# Side-chain changes in a minibinder against early nodulin-like protein 7

The target is the phytocyanin domain of early nodulin-like protein 7 from Arabidopsis thaliana.

Target sequence: RDFKVGDEFGWRVPLQNDSAVYSHWASSNRFHIGDSLSFVYDKDSVMEVDKWGFYHCNGSDPITAFDNGNSTFDLDRPGLFYFISGSNQHCTSGQRLIVEVMH

Starting minibinder, 75 residues: SEEREELAKQIQELGNEVINTIYGADLNEEVADKATDVSLKLIRLKEEEDVEEAKKLLADLKGEAAELYEMIAAQ

A model of the two together, with the target as the first chain:
């Protein structure tokens, strides 16, 4: 199944008092191997990073990165995937996501 | 039910508190591991359909969040 990250909200800086919007989105969904995530955005980016990059909003050495406005990541293994905006300010404001993929 | 709605509200409030604390802090590797564990348990808690089990899990998770906050303060 393909999931649009954030649903109609999309991939953007969270609203002022909703910094956990992506954590809430993730908790409303169940992810399995073979699913995919689609990030839809304007004038932004998305990076798959490791845990350290996620908690420090460090996109200098991403696993994968896109800035093409509509980016799809295949969930091809179980476990944790971490995503951030390539904009440090957007990431620190809460534009980041953890996804757990079930076995 | 009114009990289920109150529980969902408490889970949401804890989740917001945890996320705001994590995102506001500079975490070392050990504390980042704990933060991930707490975040995943919050996700699982929202999926628990049994109200009594969810209450137990929420109580346990509040304790684990407090441990996380102490670890953040100590680093």
């Amino acid at each position: 199944r393909d999931f649009k990250v954030g649903d109609e909200f999309g991939w953007r800086v969270p609203l002022q008092n909703d910094s956990a919007v992506y954590s809430h989105w993730a908790s409303s969904n169940r992810f399995h191997i073979g699913d995919s995530l689609s990030f839809v955005y304007d004038k932004d980016s998305v990076m798959e990073v490791d845990k350290w990059g996620f908690y420090h909003c460090n996109g200098s050495d991403p696993i994968t990165a896109f800035d093409n406005g509509n980016s799809t990541f295949d969930l091809d293994r179980p476990g944790l995937f971490y995503f951030i905006s390539g904009s440090n300010q957007h990431c620190t404001s809460g534009q980041r996501l953890i996804v757990e993929v079930m076995h | 039910s009114e009990e289920r709605e109150e529980l969902a509200k408490q889970i949401q409030e804890l989740g917001n508190e945890v996320i705001n604390t994590i995102y506001g802090a500079d975490l070392n590797e050990e504390v980042a591991d704990k933060a991930t564990d707490v975040s995943l348990k919050l996700i699982r808690l929202k999926e628990e359909e049994d109200v009594e089990e969810a209450k137990k899990l929420l109580a346990d998770l509040k304790g684990e969040a407090a441990e996380l906050y102490e670890m953040i303060a100590a680093q």

The binder meets the target with two helices and the loop between them. Helix 1 lies against target Ser19, Ala20 and His24 and extends to Phe54 and Arg96. The loop and the nearby helix ends gather around target Tyr55 and His56, while helix 2 continues past target Leu80 and Glu100 to Ser27 and Arg30.

All structures here are predictions, and every outcome is computed from the modelled interface rather than measured. Each mutant is made from, and compared with, the template: the best design so far, initially the starting sequence.

## 1. Serine at 23 and valine at 27

This mutant has serine in place of binder Tyr23 and valine in place of Leu27. The tyrosine, in helix 1, rests against target Phe54, Gly94 and Arg96. The leucine, in the loop, touches target Tyr55 and makes a backbone hydrogen bond to His56.

Computed binding is about the same, and the template stays. The mutant cannot be placed reliably on the target, so contacts do not explain the tolerance.

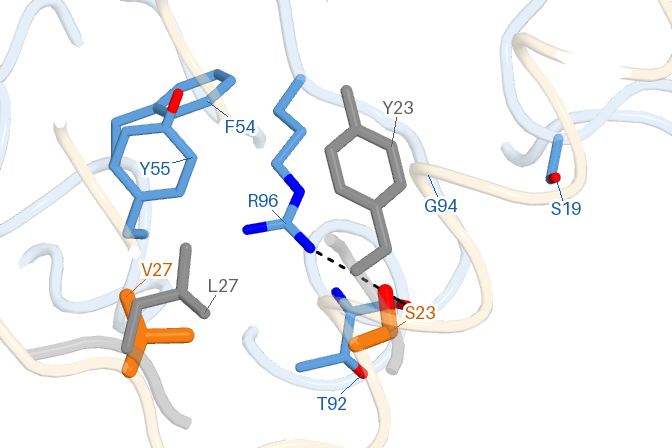
Serine at 23 and valine at 27 near target Phe54, Tyr55 and Arg96, with old side chains gray, new ones orange and target residues blue. The close-ups each come from a single predicted structure, whose polar contacts are dashed; a bond that most other predictions lack is treated as absent in the text.

## 2. Phenylalanine at 35

Binder Ala35, in helix 2, touches target Tyr55. Phenylalanine in its place is computed to be unfavorable and is dropped. The resulting pose is uncertain, but a ring may be too large for a space that suits a methyl group.

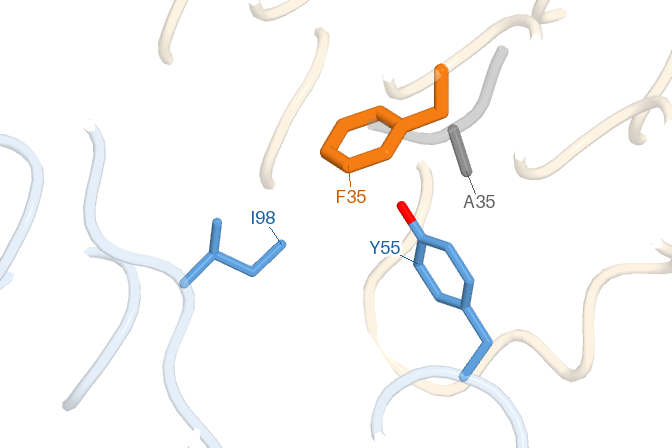
Phenylalanine in place of Ala35, with target Tyr55 and Ile98.

## 3. Leucine at 26

The loop receives leucine in place of Asp26, which hydrogen-bonds to target His56. Computed binding goes down, so aspartate stays. No dependable pose emerges, though leucine's inability to form a side-chain hydrogen bond is a plausible cause.

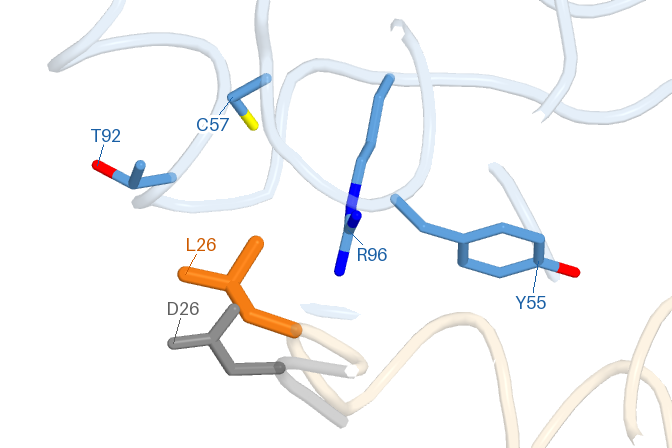
Leucine in place of Asp26, with target Tyr55, Cys57 and Arg96, and the old binder overlaid on the new pose.

## 4. Histidine at 40 and aspartate at 47

Helix 2 takes histidine in place of Leu40 and aspartate in place of Glu47. The leucine lies against target Leu80 and Glu100, and the glutamate forms a salt bridge with target Arg30.

The pair is computed to be unfavorable and is set aside. Its contacts are unresolved, and neither change can be blamed alone.

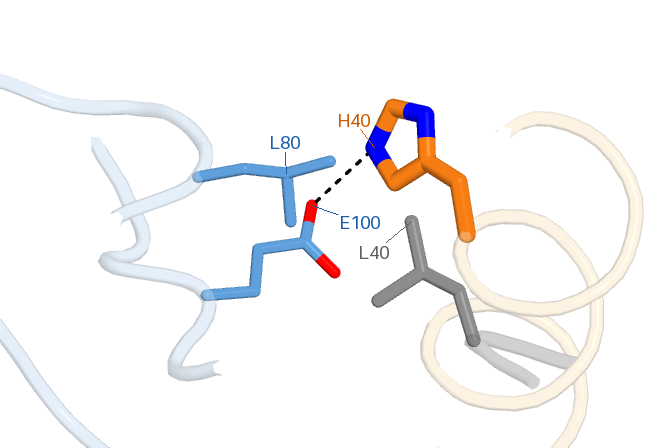
Histidine in place of Leu40, with target Leu80 and Glu100.

## 5. Glutamate at 40

Here the only change is glutamate in place of Leu40, the neighbor of target Leu80 and Glu100. Computed binding falls, and leucine is retained. Although the pose is doubtful, a carboxylate would probably give up nonpolar packing and be repelled by target Glu100.

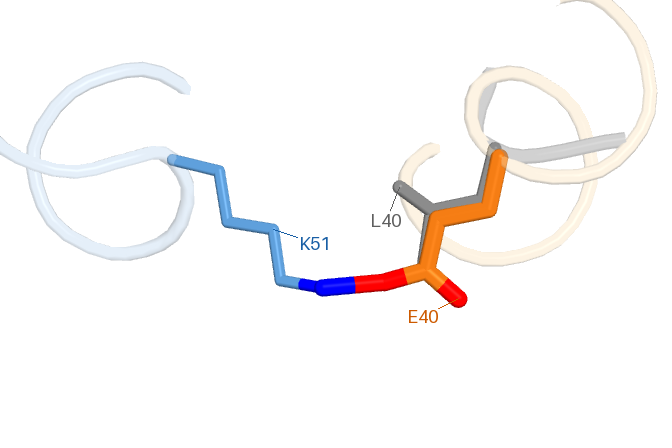
Glutamate in place of Leu40, with target Lys51 and the old binder superimposed on the new pose.

## 6. Histidine at 44

Binder Arg44, in helix 2, forms a salt bridge with target Glu100. With histidine in its place, computed binding is essentially unchanged, and the template stands. The new contacts are uncertain, but the result suggests that this bridge adds little to the starting design.

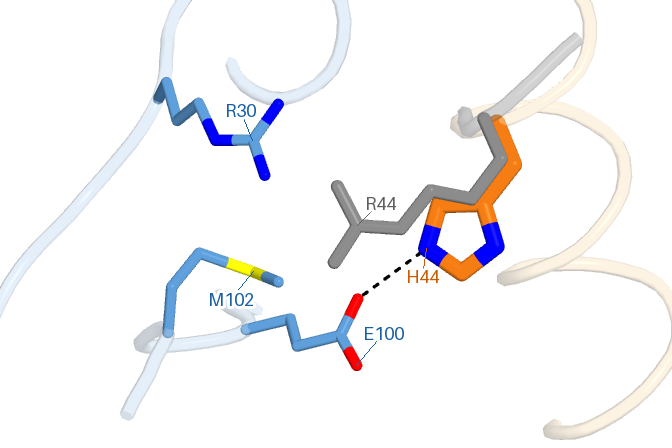
Histidine in place of Arg44, with target Arg30, Glu100 and Met102.

## 7. Serine at 20

Helix 1 carries serine in place of Asn20, a hydrogen-bond partner of target Ser19. The change is computed to be unfavorable and is not kept. Serine may be too short to make the same bond, though there is no trustworthy pose to confirm this.

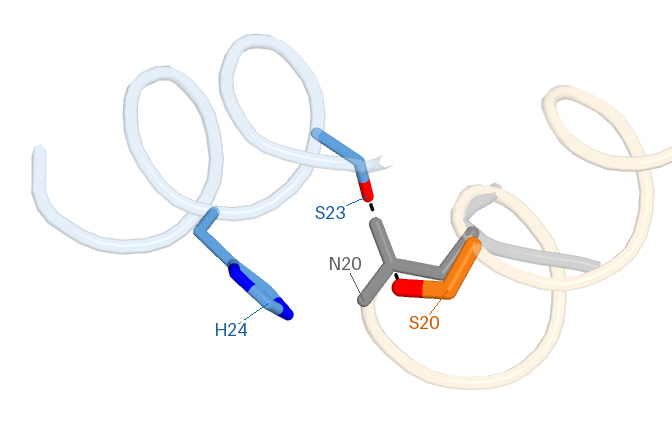
Serine in place of Asn20, with target Ser23 and His24, and the old binder laid over the new pose.

## 8. Valine at 36

Binder Thr36, in helix 2, hydrogen-bonds to target Tyr55 through both backbone and side chain. Valine in its place exchanges a hydroxyl for a methyl group.

Computed binding goes down, leaving the template as it is. The pose is unsettled, but since the two residues are similar in shape, the lost hydroxyl is the likely cause.

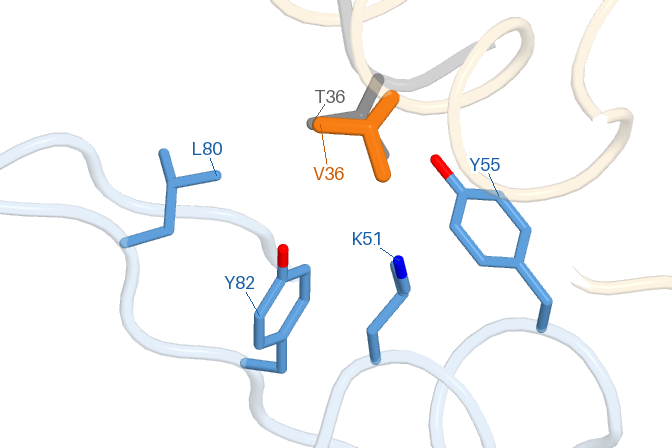
Valine in place of Thr36, with target Lys51, Tyr55, Leu80 and Tyr82.

## 9. Glutamine at 23

Glutamine in place of binder Tyr23 removes the ring that meets target Phe54, Gly94 and Arg96. This is computed to be unfavorable, and tyrosine stays. With no reliable pose, lost packing is only a tentative reason, particularly as serine here is tolerated alongside valine at 27.

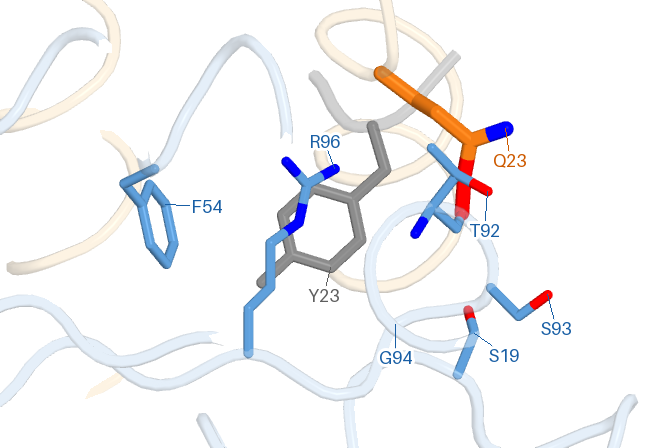
Glutamine in place of Tyr23, with target Phe54, Gly94 and Arg96.

## 10. Aspartate at 36 and phenylalanine at 46

Helix 2 receives aspartate in place of Thr36, which hydrogen-bonds to target Tyr55, and phenylalanine in place of Lys46, which touches target Ser27. Computed binding goes up greatly, and this mutant becomes the template.

Asp36 keeps the bonds to target Tyr55, adds a hydrogen bond to Tyr82, and fits against both rings and Leu80. Phe46 lies on target Ala20, Ser23 and His24. Helix 1 also adjusts: binder Gln12 bonds to target Asp18, binder Asn16 trades target His24 for the backbone of Asn17 and Ser19, and binder Ile19 loses touch with target Ser23.

A carboxylate is a good acceptor for tyrosine hydroxyls, and a phenyl ring can cover a helix surface. Either or both may account for the gain.

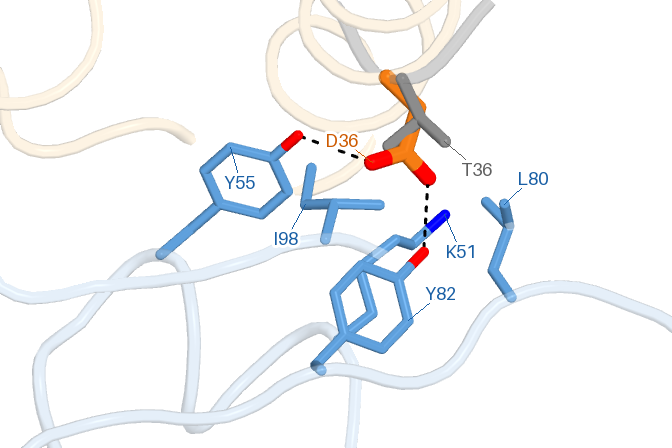
Aspartate in place of Thr36, with target Lys51, Tyr55, Leu80 and Tyr82.

## 11. Isoleucine at 36 and leucine at 39

This mutant has isoleucine in place of Asp36, the partner of target Tyr55 and Tyr82, and leucine in place of Ser39, which sits a turn along helix 2 and only grazes target Tyr55 and Ile98. Computed binding drops sharply, and both changes are discarded.

Ile36 contacts target Lys51, Tyr55, Tyr82 and Ile98 and keeps the backbone bond, but the side-chain hydrogen bonds are gone. Leu39 merely brushes target Phe54. Binder Gln12 and Asn16 exchange their recently gained bonds for others, to target His24 and Ser19 respectively. Together with the valine mutant, this suggests that position 36 needs a polar group, although Leu39 may share the blame.

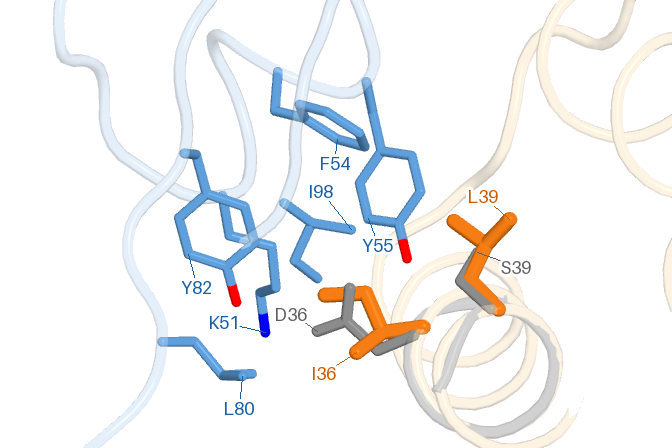
Isoleucine at 36 and leucine at 39, with target Phe54, Tyr55, Tyr82 and Ile98.

## 12. Phenylalanine at 32

Early in helix 2 comes phenylalanine in place of Ala32, which touches target Tyr55. The change is computed to be slightly favorable and joins the template.

The ring reaches target Lys51, Trp52 and His56 as well as Tyr55, and binder Glu29 now meets target Trp52. There appears to be room here for an aromatic group to bury a little more surface.

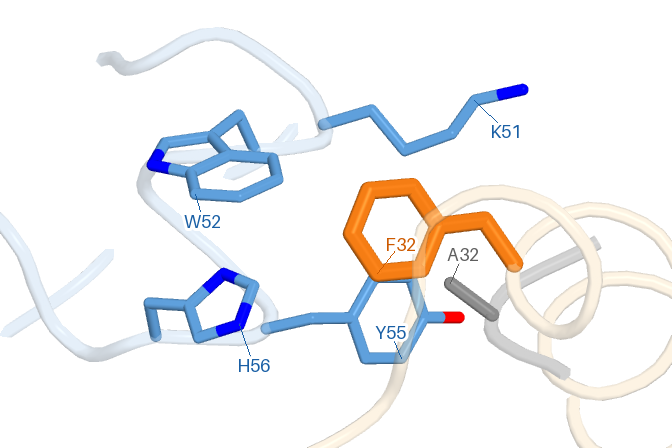
Phenylalanine in place of Ala32, with target Lys51, Trp52, Tyr55 and His56.

## 13. Tyrosine at 47

In the template, binder Glu47 touches target Ser27 and forms a salt bridge with Arg30. Tyrosine in its place lowers computed binding and is not adopted.

Tyr47 contacts both target residues and hydrogen-bonds to Arg30, but binder Asp36 loses contact with target Leu80. The bulky ring may disturb the seating of helix 2.

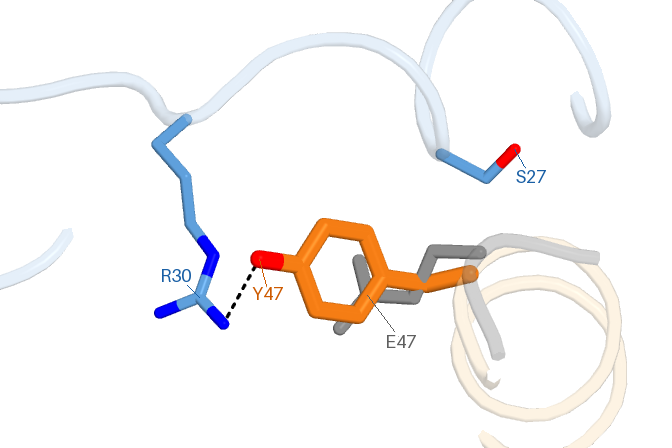
Tyrosine in place of Glu47, with target Ser27 and Arg30.

## 14. Alanine at 47

Alanine in place of Glu47 shortens the side chain that meets target Ser27 and Arg30. Computed binding goes up, and the change enters the template.

Ala47 still touches target Ser27 and the salt bridge is lost, so contacts alone do not explain the gain. Perhaps alanine's small size and preference for helices outweigh an exposed charge pair.

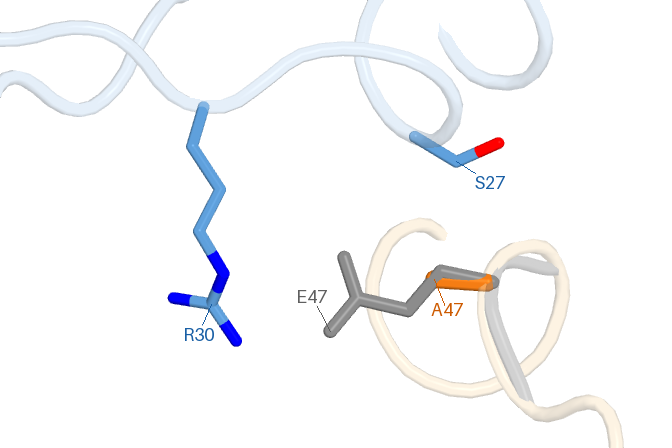
Alanine in place of Glu47, with target Ser27 and Arg30.

## 15. Leucine at 23

Binder Tyr23 lies against target Phe54, Gly94 and Arg96, and in this template also makes a backbone hydrogen bond to Arg96. Leucine in its place is computed to be unfavorable, so tyrosine remains.

Leu23 touches target Thr92, Gly94 and Arg96 but loses Phe54 and the hydrogen bond. Tyrosine's reach probably helps, although the earlier serine and valine pair cautions against calling it essential.

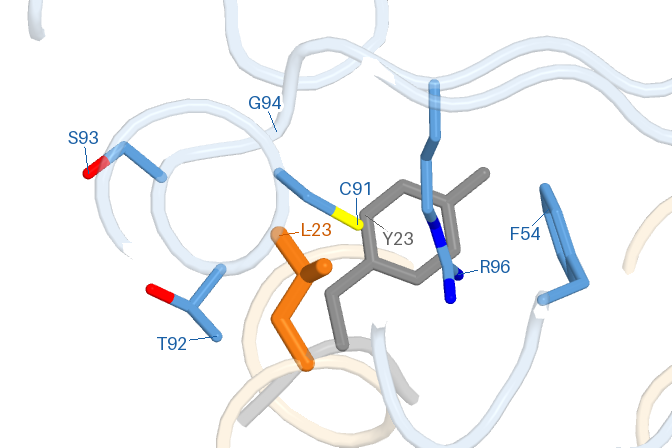
Leucine in place of Tyr23, with target Phe54, Thr92, Gly94 and Arg96.

## 16. Methionine at 22

Helix 1 takes methionine in place of Ile22, which leans on target Tyr55. Computed binding holds roughly steady, and the template keeps isoleucine.

Met22 touches the same ring, so either nonpolar side chain seems to serve. The links from binder Asp26 to target His56 and from binder Arg44 to target Glu100 disappear without evident net cost.

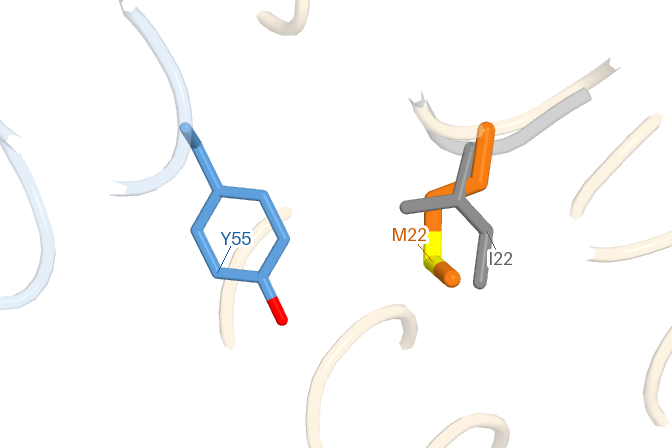
Methionine in place of Ile22, with target Tyr55.

## What the target wants from a binder

The best design is mutant 14, which carries Phe32, Asp36, Phe46 and Ala47. Its computed binding is far above that of the start, and its interface is predicted with confidence.

Final sequence: SEEREELAKQIQELGNEVINTIYGADLNEEVFDKADDVSLKLIRLFAEEDVEEAKKLLADLKGEAAELYEMIAAQ

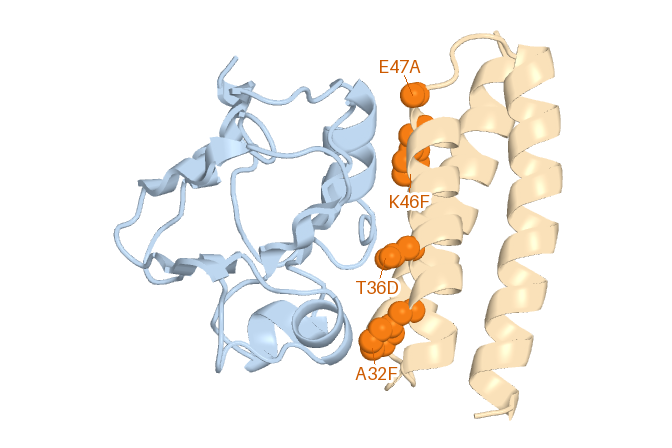
The final complex, with the target pale blue, the binder pale orange and the side chains that differ from the start as orange spheres.

The predictions favor a binder that surrounds target Tyr55 and also covers the helix bearing target Ser23 and His24. The largest gain comes jointly from aspartate at 36 and phenylalanine at 46. In the final model, the aspartate bonds to target Tyr55 and Tyr82 and forms a salt bridge with Lys51, while the phenylalanine lies across that helix. A small residue, alanine, is favored at 47, and an aromatic ring at 32 adds a little.

Elsewhere in the binder, the predictions favor keeping tyrosine at 23 and, with less structural certainty, a small Ala35, a nonpolar Leu40, and the hydrogen-bonding Asn20 and Asp26. Positions 22 and 44 tolerate the substitutes tried. The predictions argue against bulky rings at 35 or 47, a negative charge at 40, and purely nonpolar side chains at 26 or 36.